# Designing a Minibinder for a PepSY Domain

How can a small protein grip a sheet on which greasy side chains lie among polar and acidic ones? Covering nonpolar surface is favorable, but polar groups that lose their water need new partners. Our target, a PepSY domain-containing protein from Flaviflexus, poses this problem for an 89-residue minibinder.

Nothing here is measured in a laboratory: the structures are predicted, and each effect is judged from a model's assessment of the interface.

Target sequence: MPTDEPYVPKAPTTTPSTESTEGPVIIETGPTNREIFDAIERAENALDGTAIAIHTVINSYVVSVIVDDELYEVTLAGTGIFTNLIGEQDPEIEDYLEGQVVTLADAIDAAGISVPGRVDSATITLLDEVPVYIITIEDEEALYEVTVDDLNAEVLEIVEIEE

Starting binder: RDRYREFDDRDEFEAYLEENGLDAGELAEEFGKEYEDEDNNVAVYKDDDDRIFILSFTKDKGDYTYRVLAIADEKDGTYGVKVLSRTRR

Computed backbone of the complex, before any changes:
């Protein structure tokens, strides 16, 4: 007495035969946020480290990643991933990362709520020996520098950068 | 002033690299390889069909040290640089 399991397709994803017109043009939460978070994750996974900065350039990303106390640049261009050891990182940043509360991605997300636009860069840095995130965001009119605190992801300041 | 600067063509891009002490001829021979020297300059690679050249390097000028990204997309004929950071020496 054969017991047929419920119809469960085990075949690999079938050939796409749907005529969907909304698929590839759907913009999720922002024009670059998904790509930026993906780039951060890919860079962190490549080195098993922690991202502290990202820059967007044309169709590419450069992510600064800390592994132990060493700073690396991870370049993402097309499908390529390239890594380069830059040197040592500031010990105070290293100490913060061990107890990290606000991630680079969290800070980017918080900045984007306050200033909608395309993220040009984001980095953690020391302001008077206190860690903060600085996110630069470009909209149709200007480039903005958004400062986000490292404990609550609170926007502390927004400054228009002169061009 | 611009965060990203494009050049009109490859010759201007290579001239910029030469002005900054980067031998464009040597870098072209290392194209498609990971390249690293004592100053942590990175030369880079390309994928299968795209001829993308990416180099990040350290530039000292005045009281500042810069990390600079140079990128060329040979498929589109796009050549540019972006300052990644500036720190006071």

Every mutation is in the binder. Each variant is compared with its parent, the best design so far, which stays in place unless a replacement is stated.

## The charged contacts of strands 5 and 6

We begin with R1Q, R3K, R67E and K82E. Binder Arg1 touches target Glu163, Arg3 has no steady partner, and Arg67 and Lys82 form salt bridges with target Glu73 and Asp120, respectively. The combination is predicted to destabilize the complex severely, leaving no reliable pose. Facing acids with acids probably causes repulsion, though no mutation is isolated.

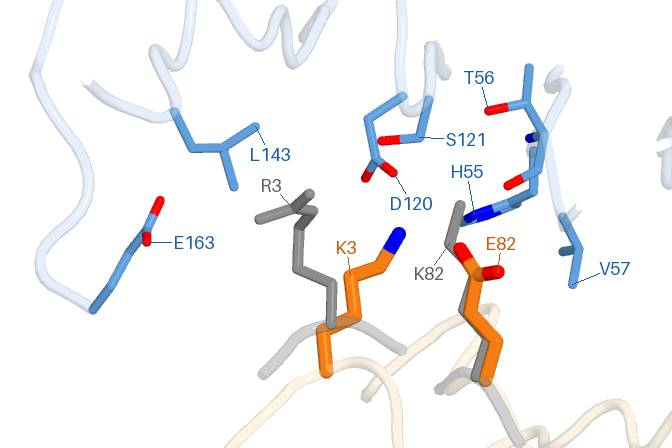
K82E and R3K, overlaid on the parent's pose near target His55, Asp120 and Glu163, with old side chains gray, new ones orange and target residues blue. Throughout, dashed lines are the polar contacts of just the one model drawn; the text counts only contacts that most of the models share.

R67Q alone replaces the arginine that pairs with target Glu73 and lies against Ile86. This variant ranks worse, and the model cannot place it with confidence. Glutamine is polar but neutral, so positive charge probably helps here.

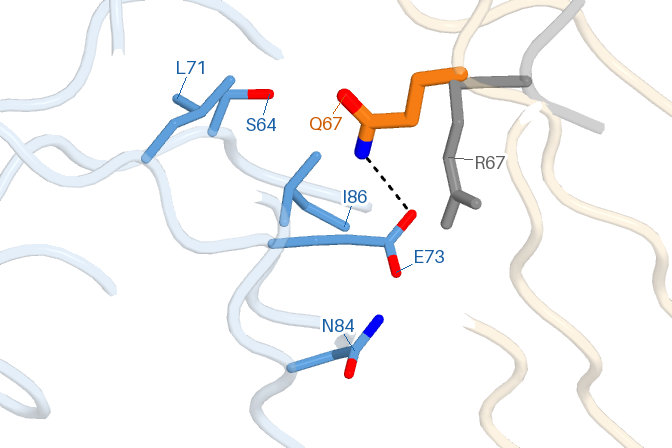
R67Q near target Glu73, Asn84 and Ile86.

Next come E14F, E34S, K46F and K82R. Binder Glu14 and Glu34 lack steady contacts, and Lys46 grazes target Phe82. Lys82, besides its salt bridge, rests on target His55 and Val57 and hydrogen-bonds to the backbones of Thr56 and Asp120. The variant is expected to be a stronger binder and becomes the parent. In a shifted pose, Arg82 keeps those contacts and adds a hydrogen bond to target Ser121, while the other new residues make no steady contact. Arginine's extra donors may help, but the credit is shared for now.

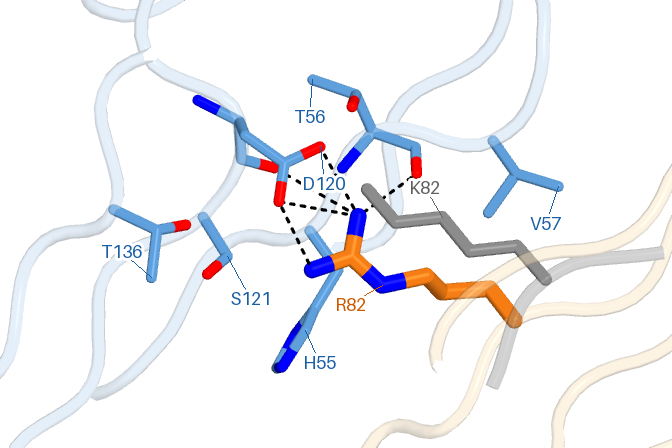
K82R among target His55, Thr56, Val57, Asp120 and Ser121.

## The nonpolar patch under strand 4

E6D and I54S shorten binder Glu6, which touches target Ile58, and Ile54, which covers target Thr75 and Phe82. By the model, binding becomes much less likely, and no dependable pose emerges. Serine probably leaves the patch poorly covered, although the shorter acid may also contribute.

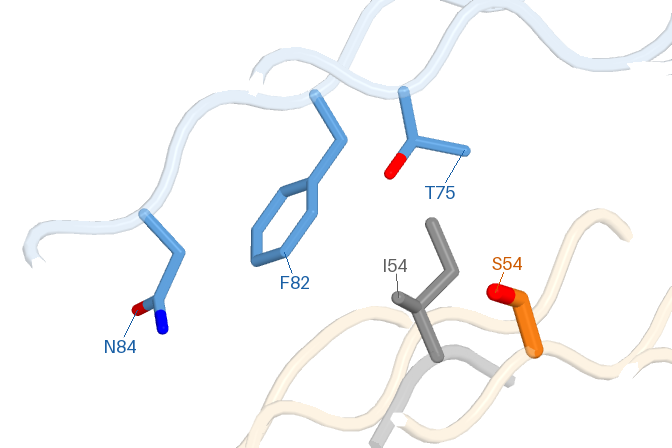
I54S beside target Thr75, Phe82 and Asn84.

I54V removes just one carbon from that same side chain over target Thr75 and Phe82. It ranks far worse. The pose shifts, Val54 touches only Thr75, and binder Glu6 leaves target Ile58. Apparently this position needs enough reach to meet the aromatic ring.

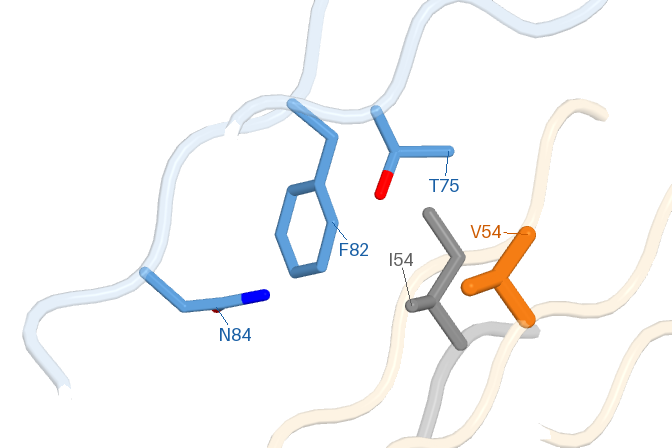
I54V beside target Thr75, Phe82 and Asn84.

## Strand 6 and the target's edge

R82K restores lysine where arginine meets target His55, Thr56, Val57, Asp120 and Ser121. The change is predicted to destabilize the complex. Lys82 keeps the salt bridge but misses Ser121, and the pose moves. This isolates a preference for arginine, plausibly because its broad guanidinium group offers more hydrogen bonds than an amine can.

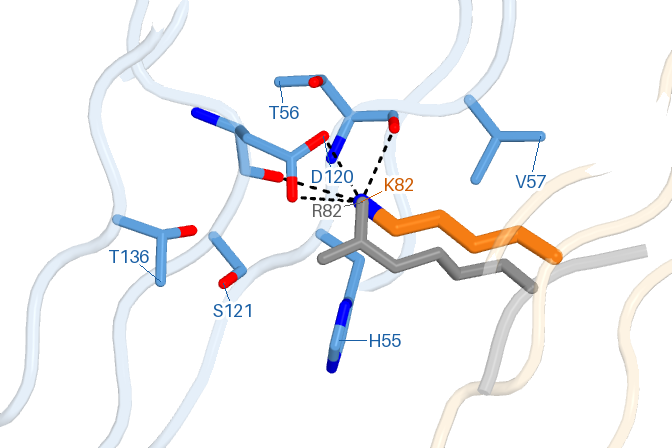
R82K near target Thr56, Asp120 and Ser121.

T78S takes a methyl group from a threonine resting on target Ile58. The variant ranks better and is our new parent. Ser78 still touches Ile58, but the binder shifts, and its Asp50 now packs against and hydrogen-bonds to target Thr79. The smaller residue may let the binder settle differently, helping a distant loop.

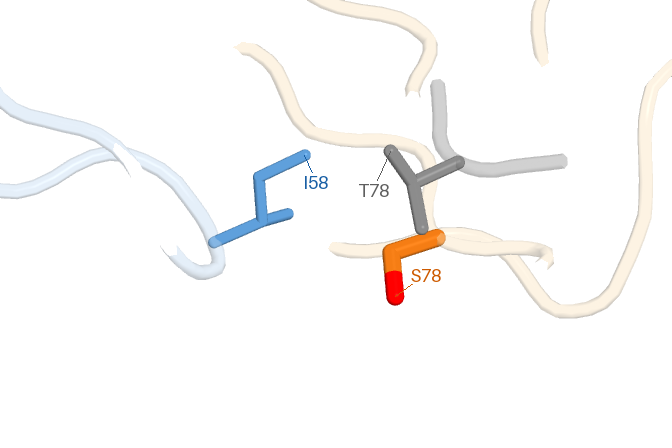
T78S next to target Ile58.

Now consider I54F with R82T, altering the binder's cover over target Thr75 and Phe82 and its polar network around target Asp120. A much weaker binder is expected. Phe54 retains both partners, whereas Thr82 touches only target Val57, and binder Tyr4 and Glu6 lose interactions with target Ile58 as the pose shifts. The vanished network is the likelier cause, though the bulky ring is not cleared.

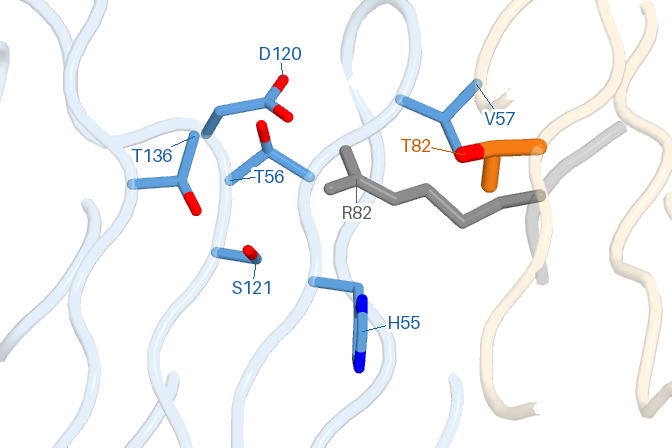
R82T near target His55, Val57 and Asp120.

V83Q changes a strand 6 residue that only brushes target His55. The model finds this variant far less likely to bind and gives it no reliable pose. Contacts do not explain this; perhaps valine, a good strand former, supports the binder's own fold.

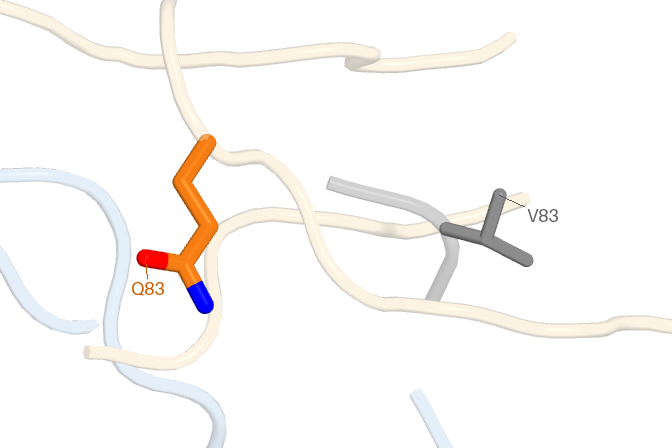
V83Q overlaid on the parent's pose, with no target residue close enough to draw.

## Across the binding sheet

Y45F, R67L, L69A and R82M arrive together. Binder Tyr45 lies on target Phe82, Leu69 covers target Val57 and Val62, and the arginines pair with target Glu73 and Asp120. The set ranks far worse, without a credible pose. Nonpolar replacements cannot form salt bridges, a plausible cost, but the hydroxyl and leucine packing are removed too.

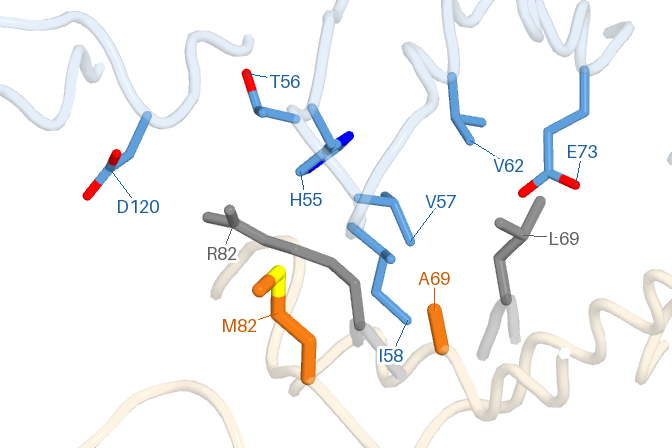
R82M and L69A near target Val57, Val62, Glu73 and Asp120.

D47G and R82L replace an aspartate touching target Phe82 and the arginine paired with target Asp120. Strong destabilization is predicted, and the binder's placement becomes uncertain. Leucine's side chain donates no hydrogen bonds, and glycine may loosen strand 3; either could be responsible.

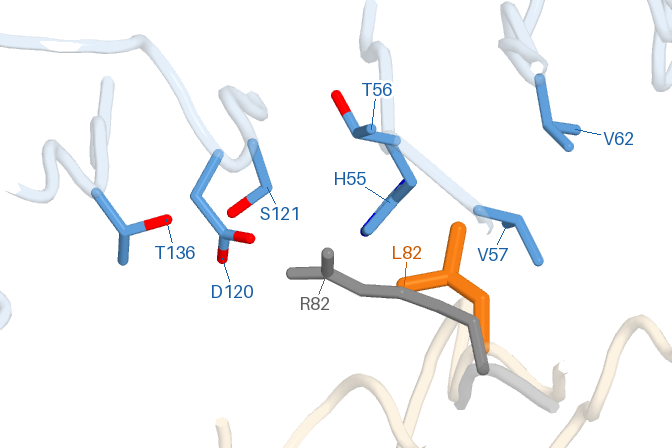
R82L overlaid on the parent's pose near target His55, Val57 and Asp120.

R67K and S78T change the binder residues that meet target Glu73 and Ile86, and target Ile58, respectively. This pair is expected to bind much more weakly and has no trustworthy pose. Threonine undoes an earlier gain, and lysine keeps the charge with less reach, so we cannot blame lysine alone.

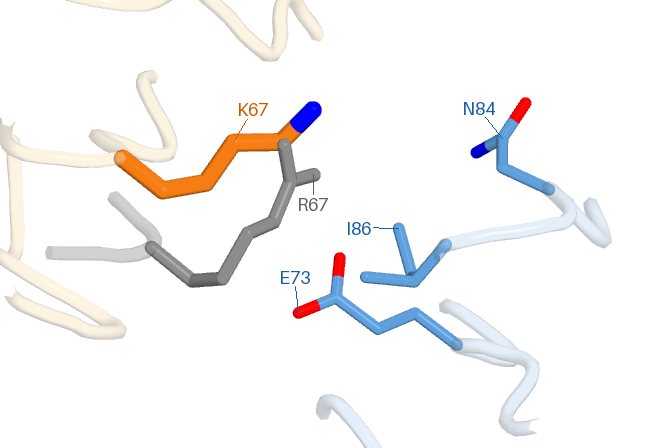
R67K near target Glu73, Asn84 and Ile86.

Take D47N, S56I, D73N and R82E. Binder Asp47 touches target Phe82, Ser56 and Asp73 hydrogen-bond to target Glu73 and Asn59, respectively, and Arg82 pairs with target Asp120. Binding is far less likely by the model, which settles on no pose. Charge reversal beside Asp120 is again suspect, as is losing the serine hydroxyl.

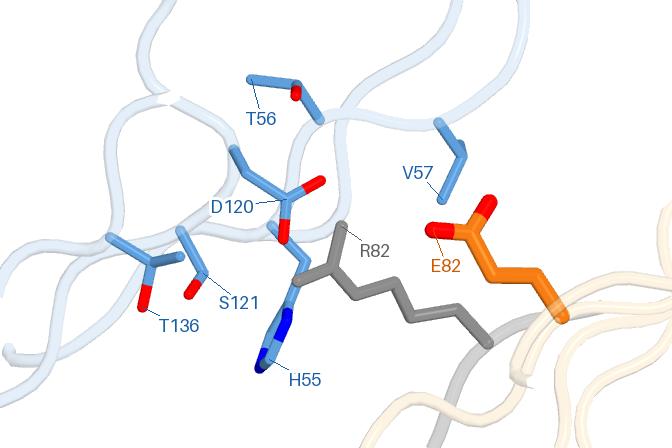
R82E near target Thr56, Asp120 and Ser121.

R67L and Y79A remove the arginine at target Glu73 and Ile86 and a tyrosine that skims target Ile58. The variant ranks much worse, with no convincing pose. Leucine could suit Ile86 but cannot balance the acid, and losing the tyrosine ring may disturb the binder itself.

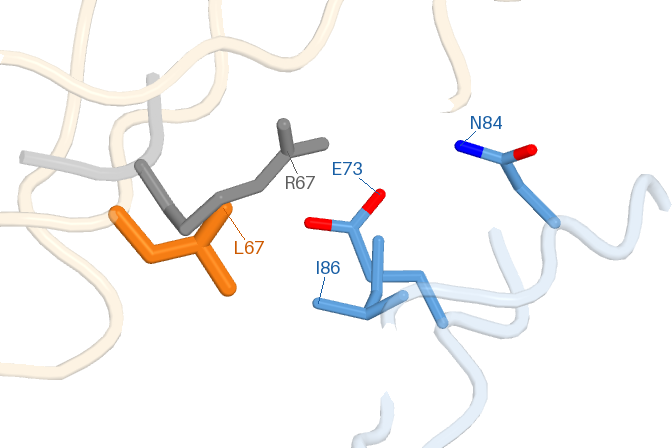
R67L near target Glu73, Asn84 and Ile86.

## Around target Val57 and Val62

Y4F deletes the hydroxyl from a strand 1 tyrosine that lies on target Val57 and hydrogen-bonds to the backbone of Ile58. The model expects a weaker binder. Phe4 packs against both residues but makes no hydrogen bond, suggesting that nonpolar contact does not repay the loss.

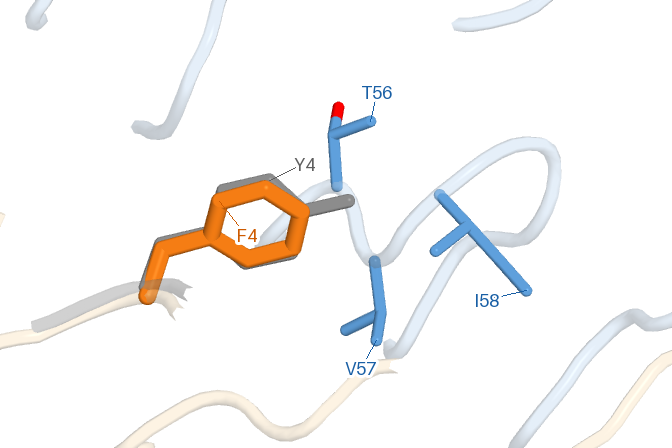
Y4F beside target Thr56, Val57 and Ile58.

A28S and L69V alter a helix residue with no steady target contact and the strand 5 leucine over target Val57 and Val62. Together they are predicted to stabilize the complex, and both are carried forward. Val69 touches only Val62, Ser28 still has no steady partner, and binder Ile52 gains contact with target Gly78. Valine may fit the sheet better, but its effect is not isolated.

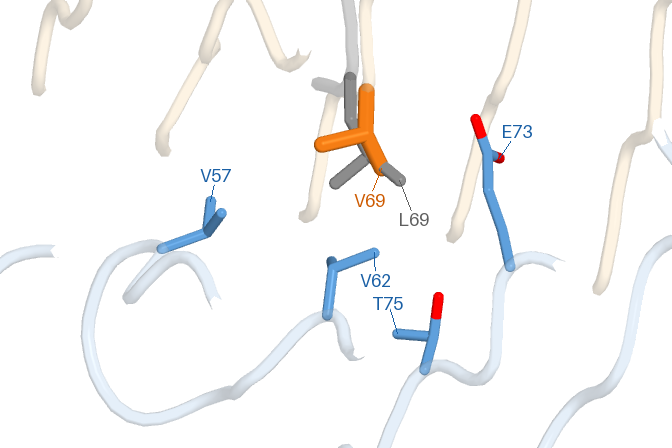
L69V near target Val57, Val62, Glu73 and Thr75.

## Strand 3 and the target's Phe82 strand

Y45N accompanies R67K. Binder Tyr45 lies on target Phe82 and hydrogen-bonds to the backbone of Thr83, while Arg67 meets target Glu73 and Ile86. The ranking is essentially unchanged, so the parent stays. Asn45 still touches Phe82 and bonds to target Asn84 instead; Lys67 keeps Ile86 but loses the salt bridge. That bridge is thus dispensable in this setting, perhaps because a positive charge remains nearby.

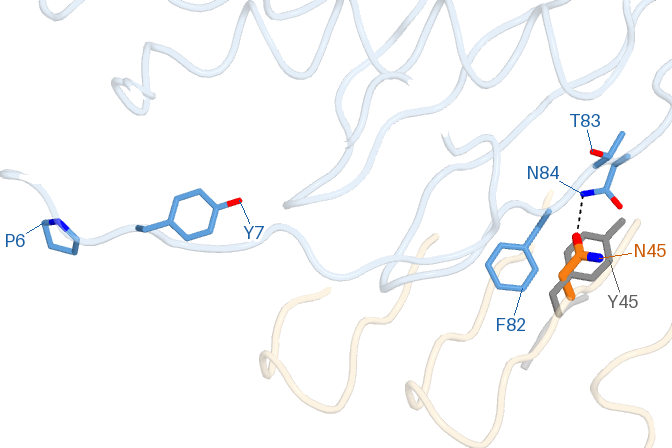
Y45N near target Phe82, Thr83 and Asn84.

R1Y, S34I, N41L and F46Y follow. Binder Arg1 touches target Leu143, Ser34 grazes target Pro6, Asn41 hydrogen-bonds to the backbone of target Ile86, and Phe46 has no steady partner. Predicted binding stays about level, and the parent is retained. Leu41 packs on Ile86, the other new residues make no steady contact, and binder Arg3 gains a salt bridge with target Asp120. Gains and losses may cancel.

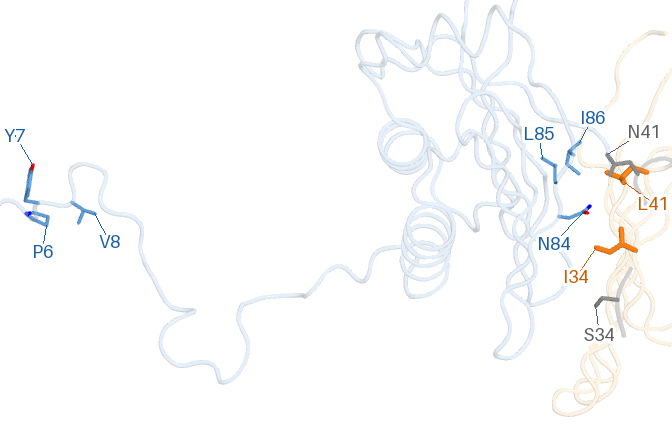
N41L and S34I near target Pro6, Asn84 and Ile86.

## The assembled interface

The best design carries E14F, A28S, E34S, K46F, L69V, T78S and K82R. It ranks far better than the start, and its interface is predicted with confidence.

Final binder: RDRYREFDDRDEFFAYLEENGLDAGELSEEFGKSYEDEDNNVAVYFDDDDRIFILSFTKDKGDYTYRVVAIADEKDGSYGVRVLSRTRR

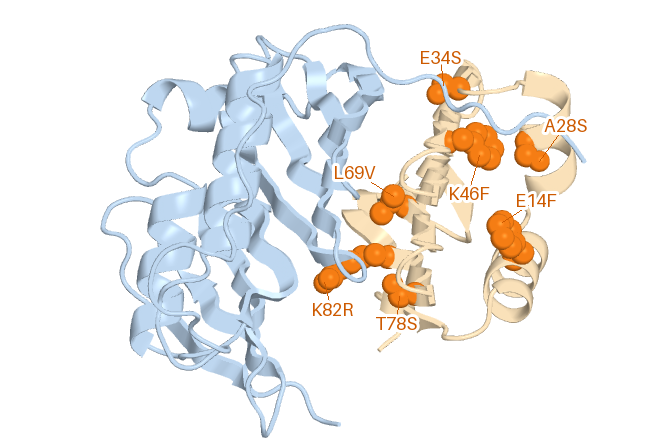
The final complex, with the target pale blue, the binder pale orange and side chains that differ from the start as orange spheres.

The predictions favor arginine at binder position 82, lying over target His55 and Val57, pairing with Asp120 and bonding to backbone, although its Ser121 contact is absent from the final model. They favor a positive residue at binder position 67 near target Glu73, with arginine the safer choice. Binder Ile54 should span target Thr75 and Phe82, and binder Tyr4 should keep its hydroxyl for the backbone of target Ile58.

Small Ser78 and strand-forming Val83 are also preferred in the binder, as is Val69, on less direct evidence. Binder positions 41 and 45 appear more tolerant. The predictions argue against acidic or neutral replacements at positions 67 and 82, against shortening Ile54, and against assuming that a residue with little target contact is free to change.